Scientist: The target is a glutamate ligase domain-containing protein from an unclassified Deinococcus: MSAHSMTCCGCTAHPARLERFQVDGRTILIDGAHNPHATRALADALQGTGVHTLLFGNLARKDTGATLDPLLPLTPLRVFTAPGDLATPPRELAATHAGEAVPDMTAALDRALALTPPGGTLLVTGSLYLAGHVRAQLLALTP

The starting design is a 65-residue minibinder: MTKTERLAEFFYQYLVTRSSSYLDRFLEGVGDREEIRAAFAAAGDDESKFAAVFEDAYDALEAEE

Computed backbone of the complex, before any changes:
Amino acid sequence: MSAHSMTCCGCTAHPARLERFQVDGRTILIDGAHNPHATRALADALQGTGVHTLLFGNLARKDTGATLDPLLPLTPLRVFTAPGDLATPPRELAATHAGEAVPDMTAALDRALALTPPGGTLLVTGSLYLAGHVRAQLLALTP
Amino acid sequence: MTKTERLAEFFYQYLVTRSSSYLDRFLEGVGDREEIRAAFAAAGDDESKFAAVFEDAYDALEAEE
Repeated sequence: MSAHSMTCCGCTAHPARLERFQVDGRTILIDGAHNPHATRALADALQGTGVHTLLFGNLARKDTGATLDPLLPLTPLRVFTAPGDLATPPRELAATHAGEAVPDMTAALDRALALTPPGGTLLVTGSLYLAGHVRAQLLALTP
Repeated sequence: MTKTERLAEFFYQYLVTRSSSYLDRFLEGVGDREEIRAAFAAAGDDESKFAAVFEDAYDALEAEE
């Protein structure tokens, strides 16, 4: 499935913009939105489509609160992670919003997938670094 | 392909390969951006700093589009 999705028979695979993967019957959407304008547009595109779980991490020098806010109505099931040493601490996000803090990006993806039932959709967003890390992690799993 | 799309593709290759050899191709497509070049050089091998510089460059290019 992943190789088929990555080649996109008749669709456009844009890195950092709603790139789609399939893992164990779950859909993973990866988007590099990392500012409030971008996440507002992302949330508008995904409203009503049934996002089950959010994996989110953002760099501290961005406006993390404003970046996260448009995504909150998509789902109450959230994993907050740290895209590198310069990230907004995920425990700060979990103290303010429903969700789990999992600082390690690799472990955060594993946890977010565990929370997402088969047929469910996991959205990965909040940082281009997080998007790239998760993308690399998923591609390494697809021999 | 837009400048931000090219930059994202180069960054994703960097995360897979851990090589900055694609940086020169990115800078050719962006033009001669002395500030961007200096920022990437200052980040060196620090992936977190490299990723932060990448996001700043992405934002700057997006504002031009």

How does it sit?

Colleague: All the structures and binding effects here are computed, not measured. In binder helix 1, E5 hydrogen-bonds to target H14, F11 and L15 meet target Y129, and Y12 lies against target P15, A16, G132 and R135. In helix 4, E47 and A51 also meet target Y129, S48 bonds to the backbone of target D85, and F54 and Y58 rest on target L128. Binder E55, D56 and D59 face a patch formed by target H34, R61 and K62. Each mutant is compared with the template, the best design so far.

Scientist: What happens when the binder changes from A to F at position 8 and D to S at position 59?

Colleague: That mutant ranks far worse, with no reliable placement on the target. Serine cannot keep D59's salt bridge to target K62, and phenylalanine may crowd target P15 and A16. Either could be responsible.

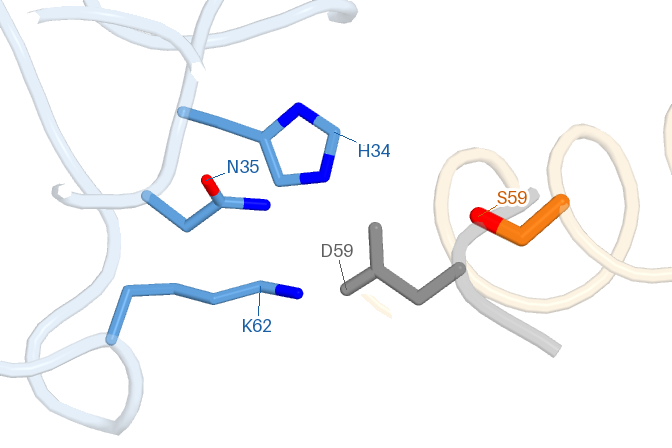
D to S at position 59, with the old side chain gray, the new one orange, and target H34, N35 and K62 blue. Dashes in these pictures mark polar contacts in a single prediction; the text follows the consensus of the predictions, so the two can differ.

Scientist: And Y to L at position 58 with A to K at position 60?

Colleague: A much weaker binder is expected, and its position is uncertain. A60 has no stable contact, whereas Y58 lies against target H34 and L128, a surface leucine may cover less well.

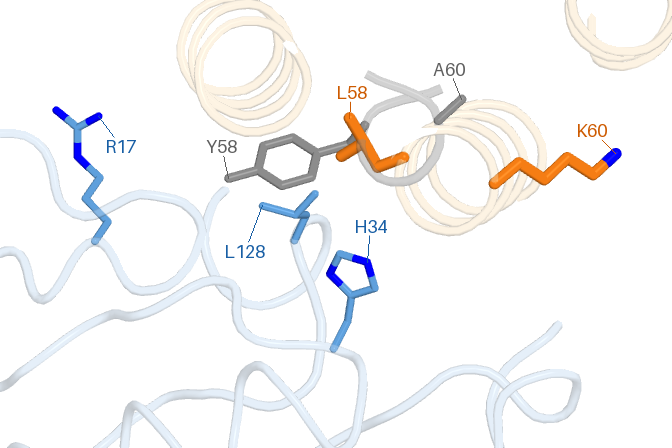
Y to L at position 58 and A to K at position 60, with target R17, H34 and L128.

Scientist: What about V to A at position 16 and D to T at position 59?

Colleague: It ranks worse. Alanine loses a faint contact with target A136. Threonine keeps the hydrogen bond to target H34 but not the salt bridge to K62, suggesting that charge matters here. Binder Y58 also leaves target H34.

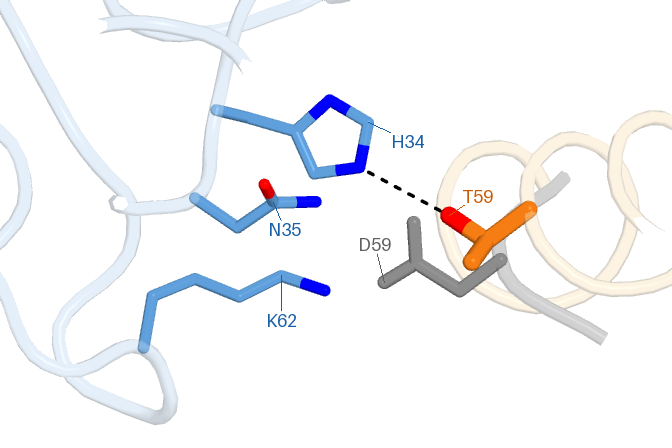
D to T at position 59, with target H34, N35 and K62.

Scientist: How does E to K at position 5 fare with V to L at position 53?

Colleague: The pair is predicted to diminish binding sharply, leaving no dependable pose. V53 has no lasting target contact, while E5 bonds to target H14. Lysine may be unwelcome so near the positive target R17, though leucine could instead disturb the binder's own packing.

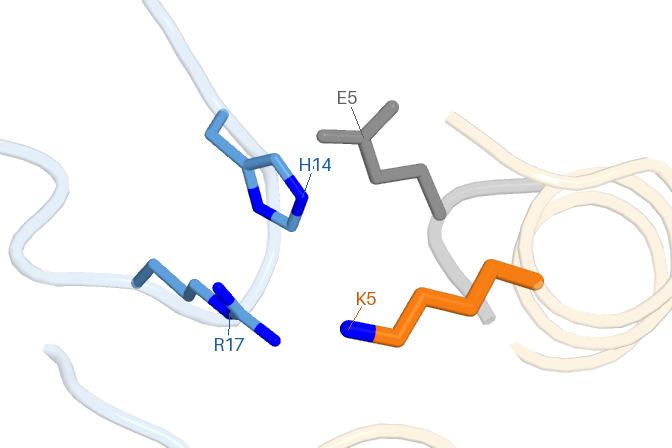
E to K at position 5, laid onto the template's pose, with target H14 and R17.

Scientist: T to S at position 4, together with E to A at position 62?

Colleague: This is predicted to boost binding greatly, and it becomes the template. Both old residues graze target R17, neither replacement makes a lasting contact, and binder E5 stops packing against target H14. These contacts don't explain the gain.

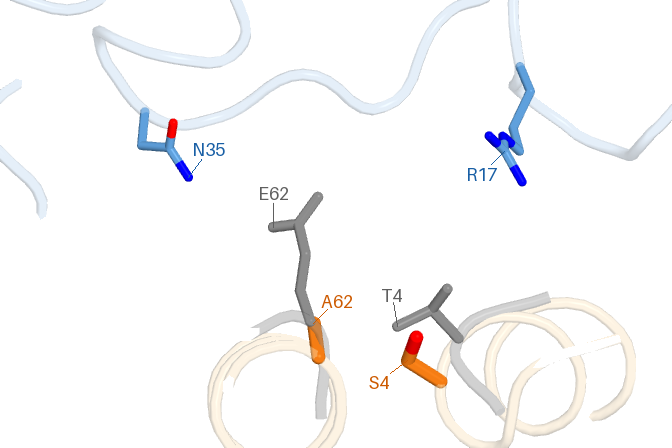
E to A at position 62 and T to S at position 4, with target R17 and N35.

Scientist: What of V to F at position 16 and S to N at position 48?

Colleague: That ranks far worse. Phenylalanine extends from target A136 to L139, while asparagine keeps serine's contacts, reaches target L86 and adds a hydrogen bond to target D85. The added contacts don't account for the drop, though the larger side chains may fit with some strain.

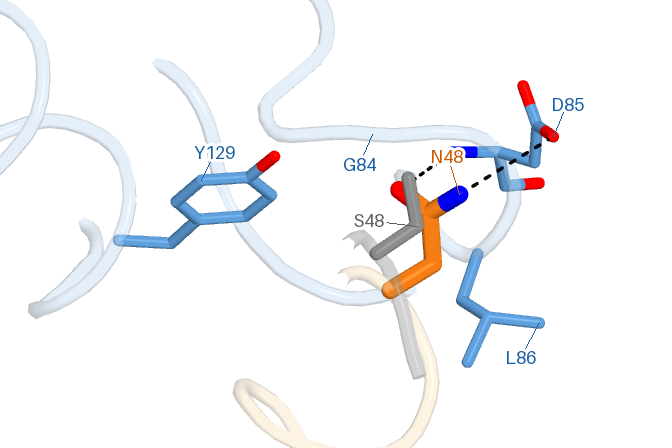
S to N at position 48, with target G84, D85, L86 and Y129.

Scientist: And A to V at position 8 with V to L at position 16?

Colleague: It is expected to be a stronger binder, so both mutations join the template. Valine brushes target P15, and leucine reaches target L139 as well as A136. Binder Y12 also gains contact with target R135 and a bond to the backbone of G132. Modestly larger nonpolar side chains may fill this region better, but neither can take the credit alone.

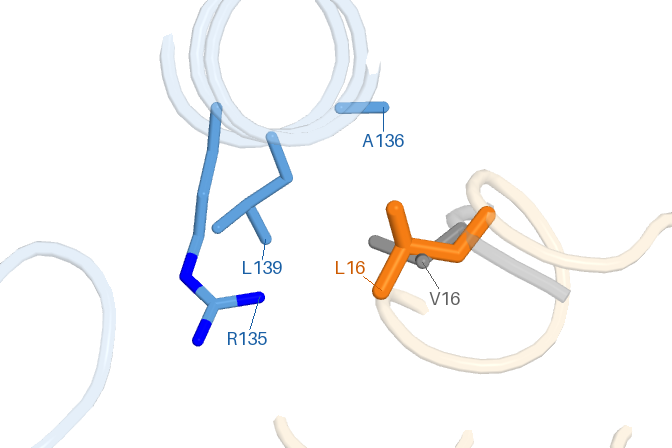
V to L at position 16, with target R135, A136 and L139.

Scientist: What does Y to N at position 12 do alongside S to T at position 48?

Colleague: The mutant ranks worse. Tyrosine spans target P15, A16, G132 and R135 and bonds to the backbone of L128 and G132, whereas asparagine retains only R135. Threonine reaches target L86 but loses the bond to the D85 backbone. Either loss could contribute.

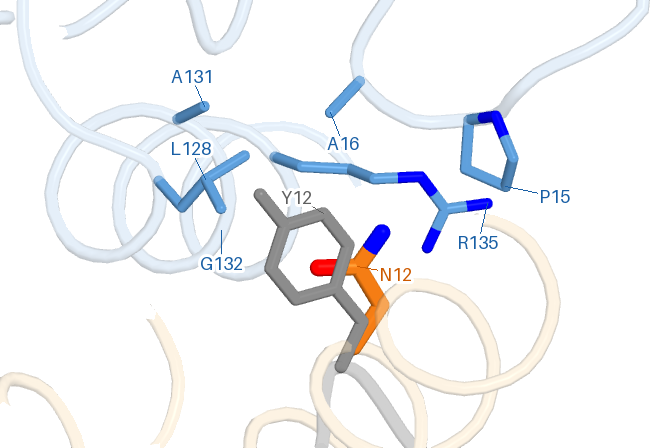
Y to N at position 12, with target P15, A16, L128, A131, G132 and R135.

Scientist: E to Q at position 5, with E to P at position 47?

Colleague: These are predicted to diminish binding. In this template E5 forms a salt bridge with target R17, which neutral glutamine cannot. Proline gives up E47's hydrogen bond to target Y129, and binder S48 leaves target G84 and D85, its backbone bonding to Y129 instead. Both glutamates may be doing useful polar work.

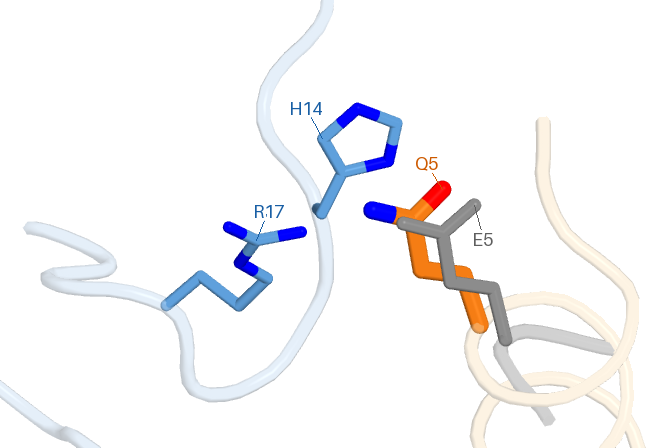
E to Q at position 5, with target H14 and R17.

Scientist: How about E to N at position 5 and Y to I at position 12?

Colleague: A far weaker binder is expected. Asparagine trades the salt bridge with target R17 for a hydrogen bond. Isoleucine still touches target P15, G132 and R135 but has no hydroxyl to bond to the backbone. The combined loss of polar contacts is a plausible cause.

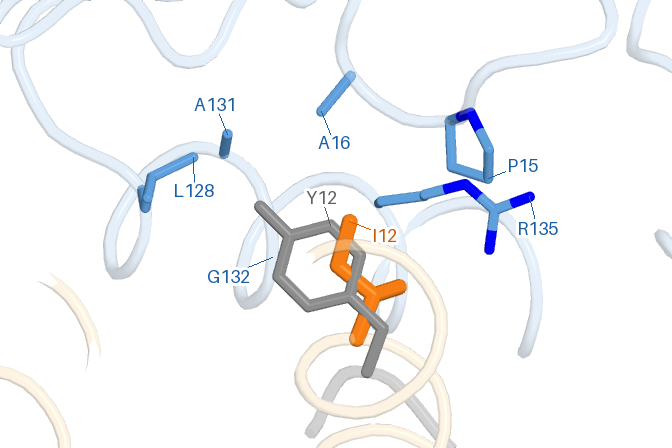
Y to I at position 12, with target P15, A16, L128, A131, G132 and R135.

Scientist: And L to M at position 16 with K to M at position 49?

Colleague: It ranks much worse. M16 touches target A136 and L139 just as leucine does, and M49 settles against target L86, but binder Y12 loses its bonds to the target backbone. Since both methionine and phenylalanine reach L139 in poorer mutants, leucine's shape may matter more than its reach.

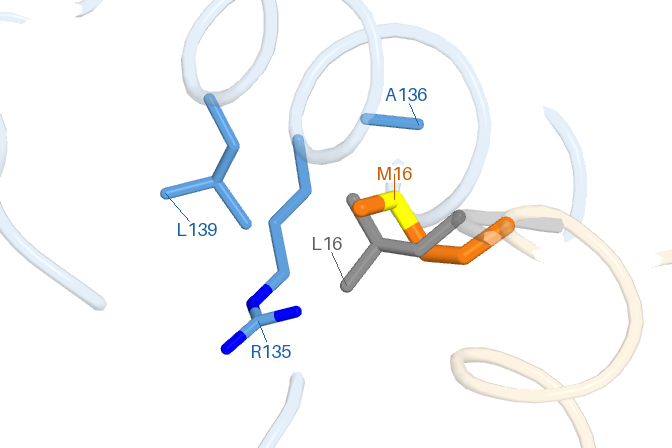
L to M at position 16, with target R135, A136 and L139.

Scientist: What comes of S to D at position 48 and A to E at position 51?

Colleague: They are predicted to diminish binding greatly. Aspartate keeps the bond to the backbone of target D85, but brings a negative charge close to that acidic residue. Glutamate puts bulk and charge against target L59 and Y129, where alanine simply rests on Y129. Repulsion and the cost of burying a charge are both plausible.

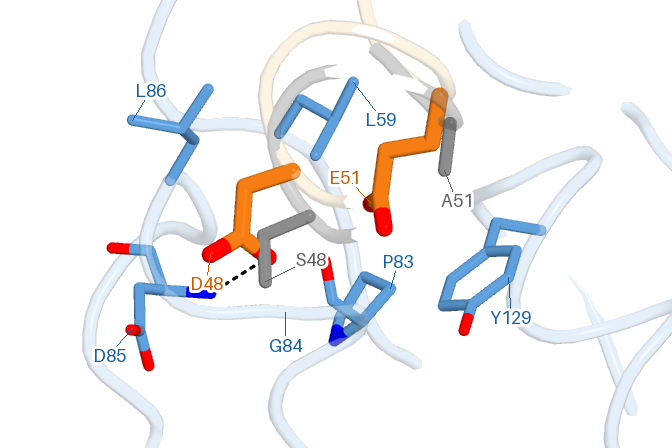
S to D at position 48 and A to E at position 51, with target L59, P83, G84, D85, L86 and Y129.

Scientist: Y to L at position 12, plus Y to L at position 58?

Colleague: That mutant ranks far worse. L12 keeps only target P15 and A16, while L58 loses target H34 and merely skims L128. Binder F11 also comes off target Y129. Position 58 again seems poorly served by leucine, though its effect is not isolated.

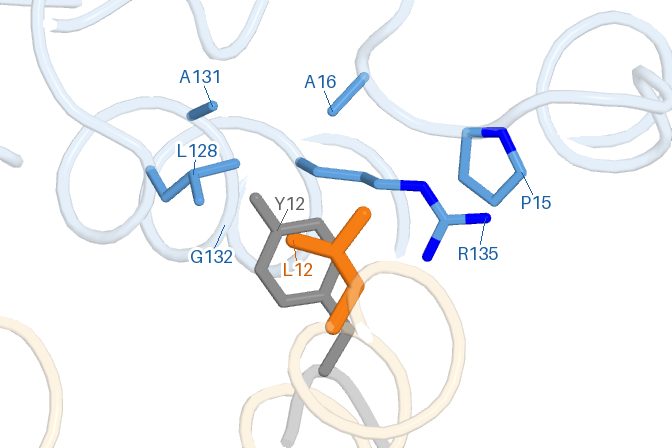
Y to L at position 12, with target P15, A16, L128, A131, G132 and R135.

Scientist: What about E to Y at position 5 and L to A at position 16?

Colleague: It is expected to be a much weaker binder. Tyrosine lies against target R17 without pairing with its charge, and alanine falls short of target A136 and L139. Losing a salt bridge and a nonpolar contact together probably accounts for it.

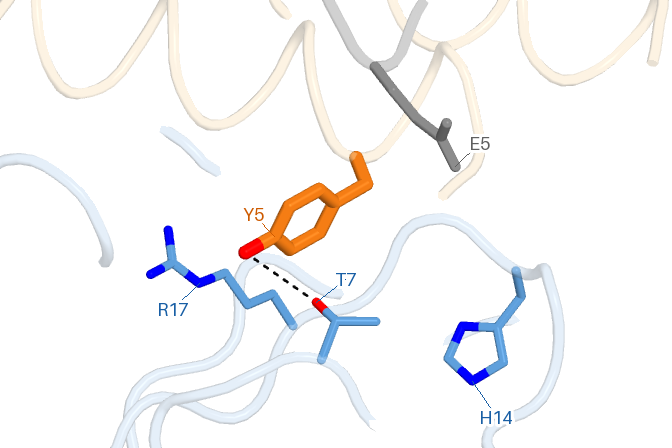
E to Y at position 5, with target T7, H14 and R17.

Scientist: And E to W at position 47 with D to Y at position 56?

Colleague: The prediction is sharply diminished binding. Tryptophan stays against target Y129 without the hydrogen bond. Tyrosine forfeits D56's salt bridges to target R61 and K62 and finds no stable contact of its own, which suggests that this basic loop prefers an acidic partner.

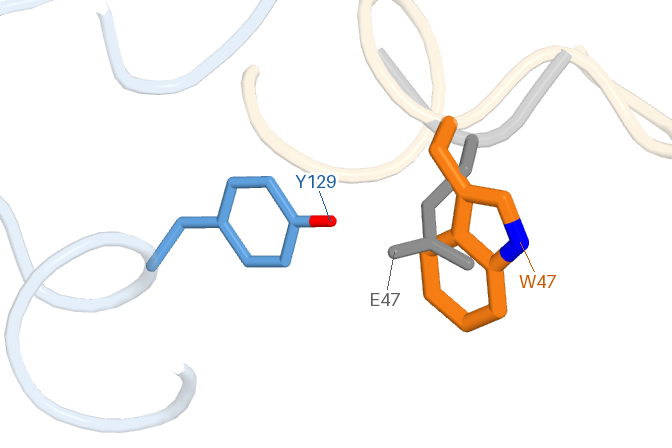
E to W at position 47, with target Y129.

Scientist: How do F to L at position 11 and Y to H at position 12 fare?

Colleague: Together they rank far worse. Leucine still meets target Y129, though perhaps less snugly than an aromatic ring. Histidine keeps only target R135, and the backbone of binder A52 loses a bond to target R61. The contacts don't show which mutation costs more.

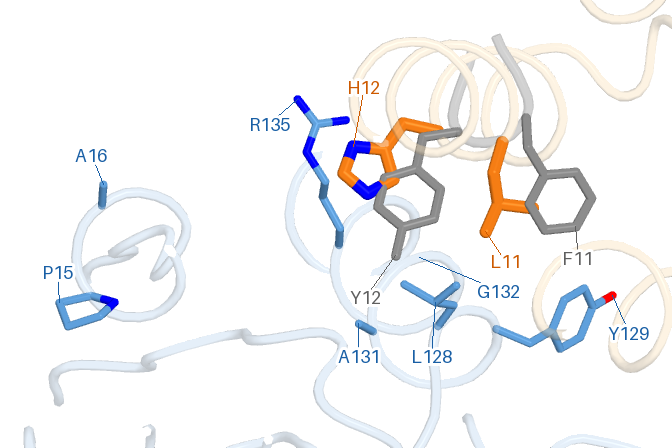
Y to H at position 12 and F to L at position 11, with target P15, A16, L128, Y129, A131, G132 and R135.

Scientist: What happens with Y to N at position 12 and F to S at position 54?

Colleague: This ranks better and becomes the template. N12 only grazes target G132 and R135, and S54 hardly reaches target L128, but binder F11 now rests on L128 as well as Y129. The smaller side chains may give F11 room to settle. The same asparagine appears in a worse mutant alongside T48, so its effect may depend on its partner, or S54 may outweigh it.

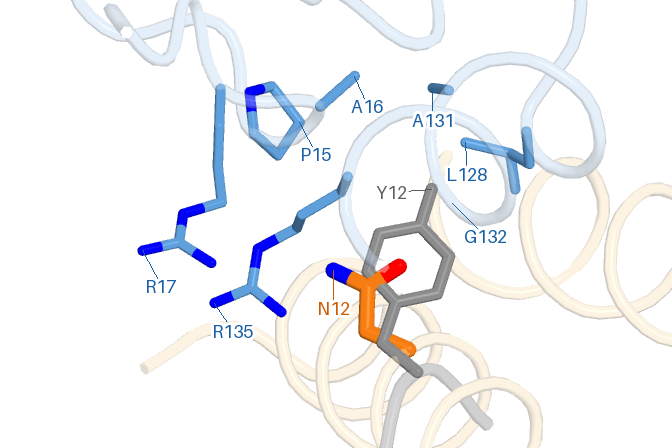
Y to N at position 12, with target P15, A16, R17, L128, A131, G132 and R135.

Scientist: E to L at position 47, with A to W at position 52?

Colleague: A far weaker binder is expected, with no trustworthy placement. Leucine cannot make glutamate's hydrogen bond to target Y129. A52 sits just within reach of target L59, R61 and L86, where tryptophan may be too large.

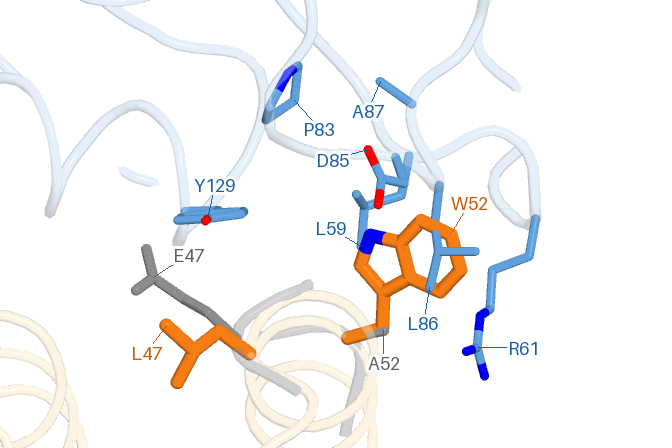
A to W at position 52 and E to L at position 47, laid onto the template's pose, with target L59, R61, P83, D85, L86, A87 and Y129.

Scientist: And E to W at position 47 with D to L at position 59?

Colleague: It ranks far worse, and how it would sit is unclear. The template's E47 bonds to target Y129, and its D59 engages target H34 and K62. Hydrophobic replacements probably leave those polar groups without suitable partners.

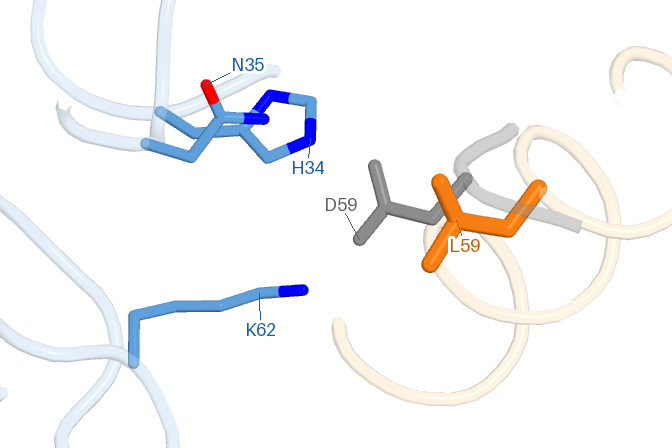
D to L at position 59, laid onto the template's pose, with target H34, N35 and K62.

Scientist: Which design comes out best overall?

Colleague: The one carrying T to S at position 4, A to V at position 8, Y to N at position 12, V to L at position 16, F to S at position 54 and E to A at position 62. It ranks far better than the start, and its interface is predicted with confidence.

Its sequence is: MTKSERLVEFFNQYLLTRSSSYLDRFLEGVGDREEIRAAFAAAGDDESKFAAVSEDAYDALAAEE

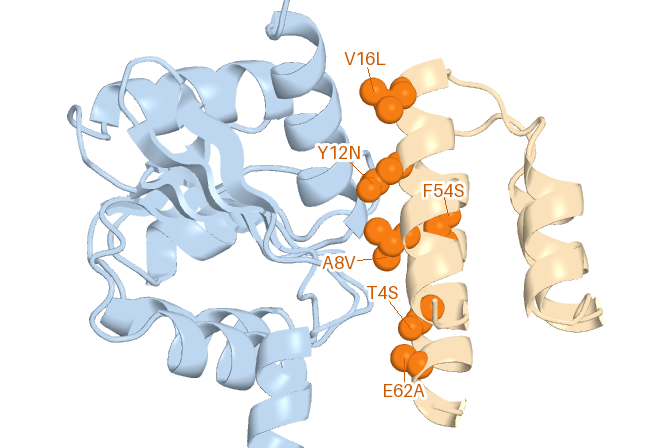
The whole final complex, with the target pale blue, the binder pale orange and the side chains that differ from the start as orange spheres.

Scientist: So what does this target want from a binder?

Colleague: The predictions favor nonpolar cover for the target's helical surface from L128 to L139. Binder F11, L15 and A51 surround target Y129, a leucine at position 16 reaches target A136 and L139, and the aromatic Y58 lies on target H34 and L128.

Around that, they favor acidic side chains at positions 55, 56 and 59, facing target H34, R61 and K62. Glutamate at 47 bonds to target Y129, and a small, neutral serine at 48 bonds to the backbone of target D85. Positions 12 and 54 need not be aromatic, at least when asparagine and serine come together.

They disfavor mutants that remove the acids at 5, 47, 56 or 59, place a negative charge beside target D85, enlarge the alanines at 51 or 52, or shrink positions 16 or 58. Because the mutations all come in pairs, each preference at a single position remains an inference.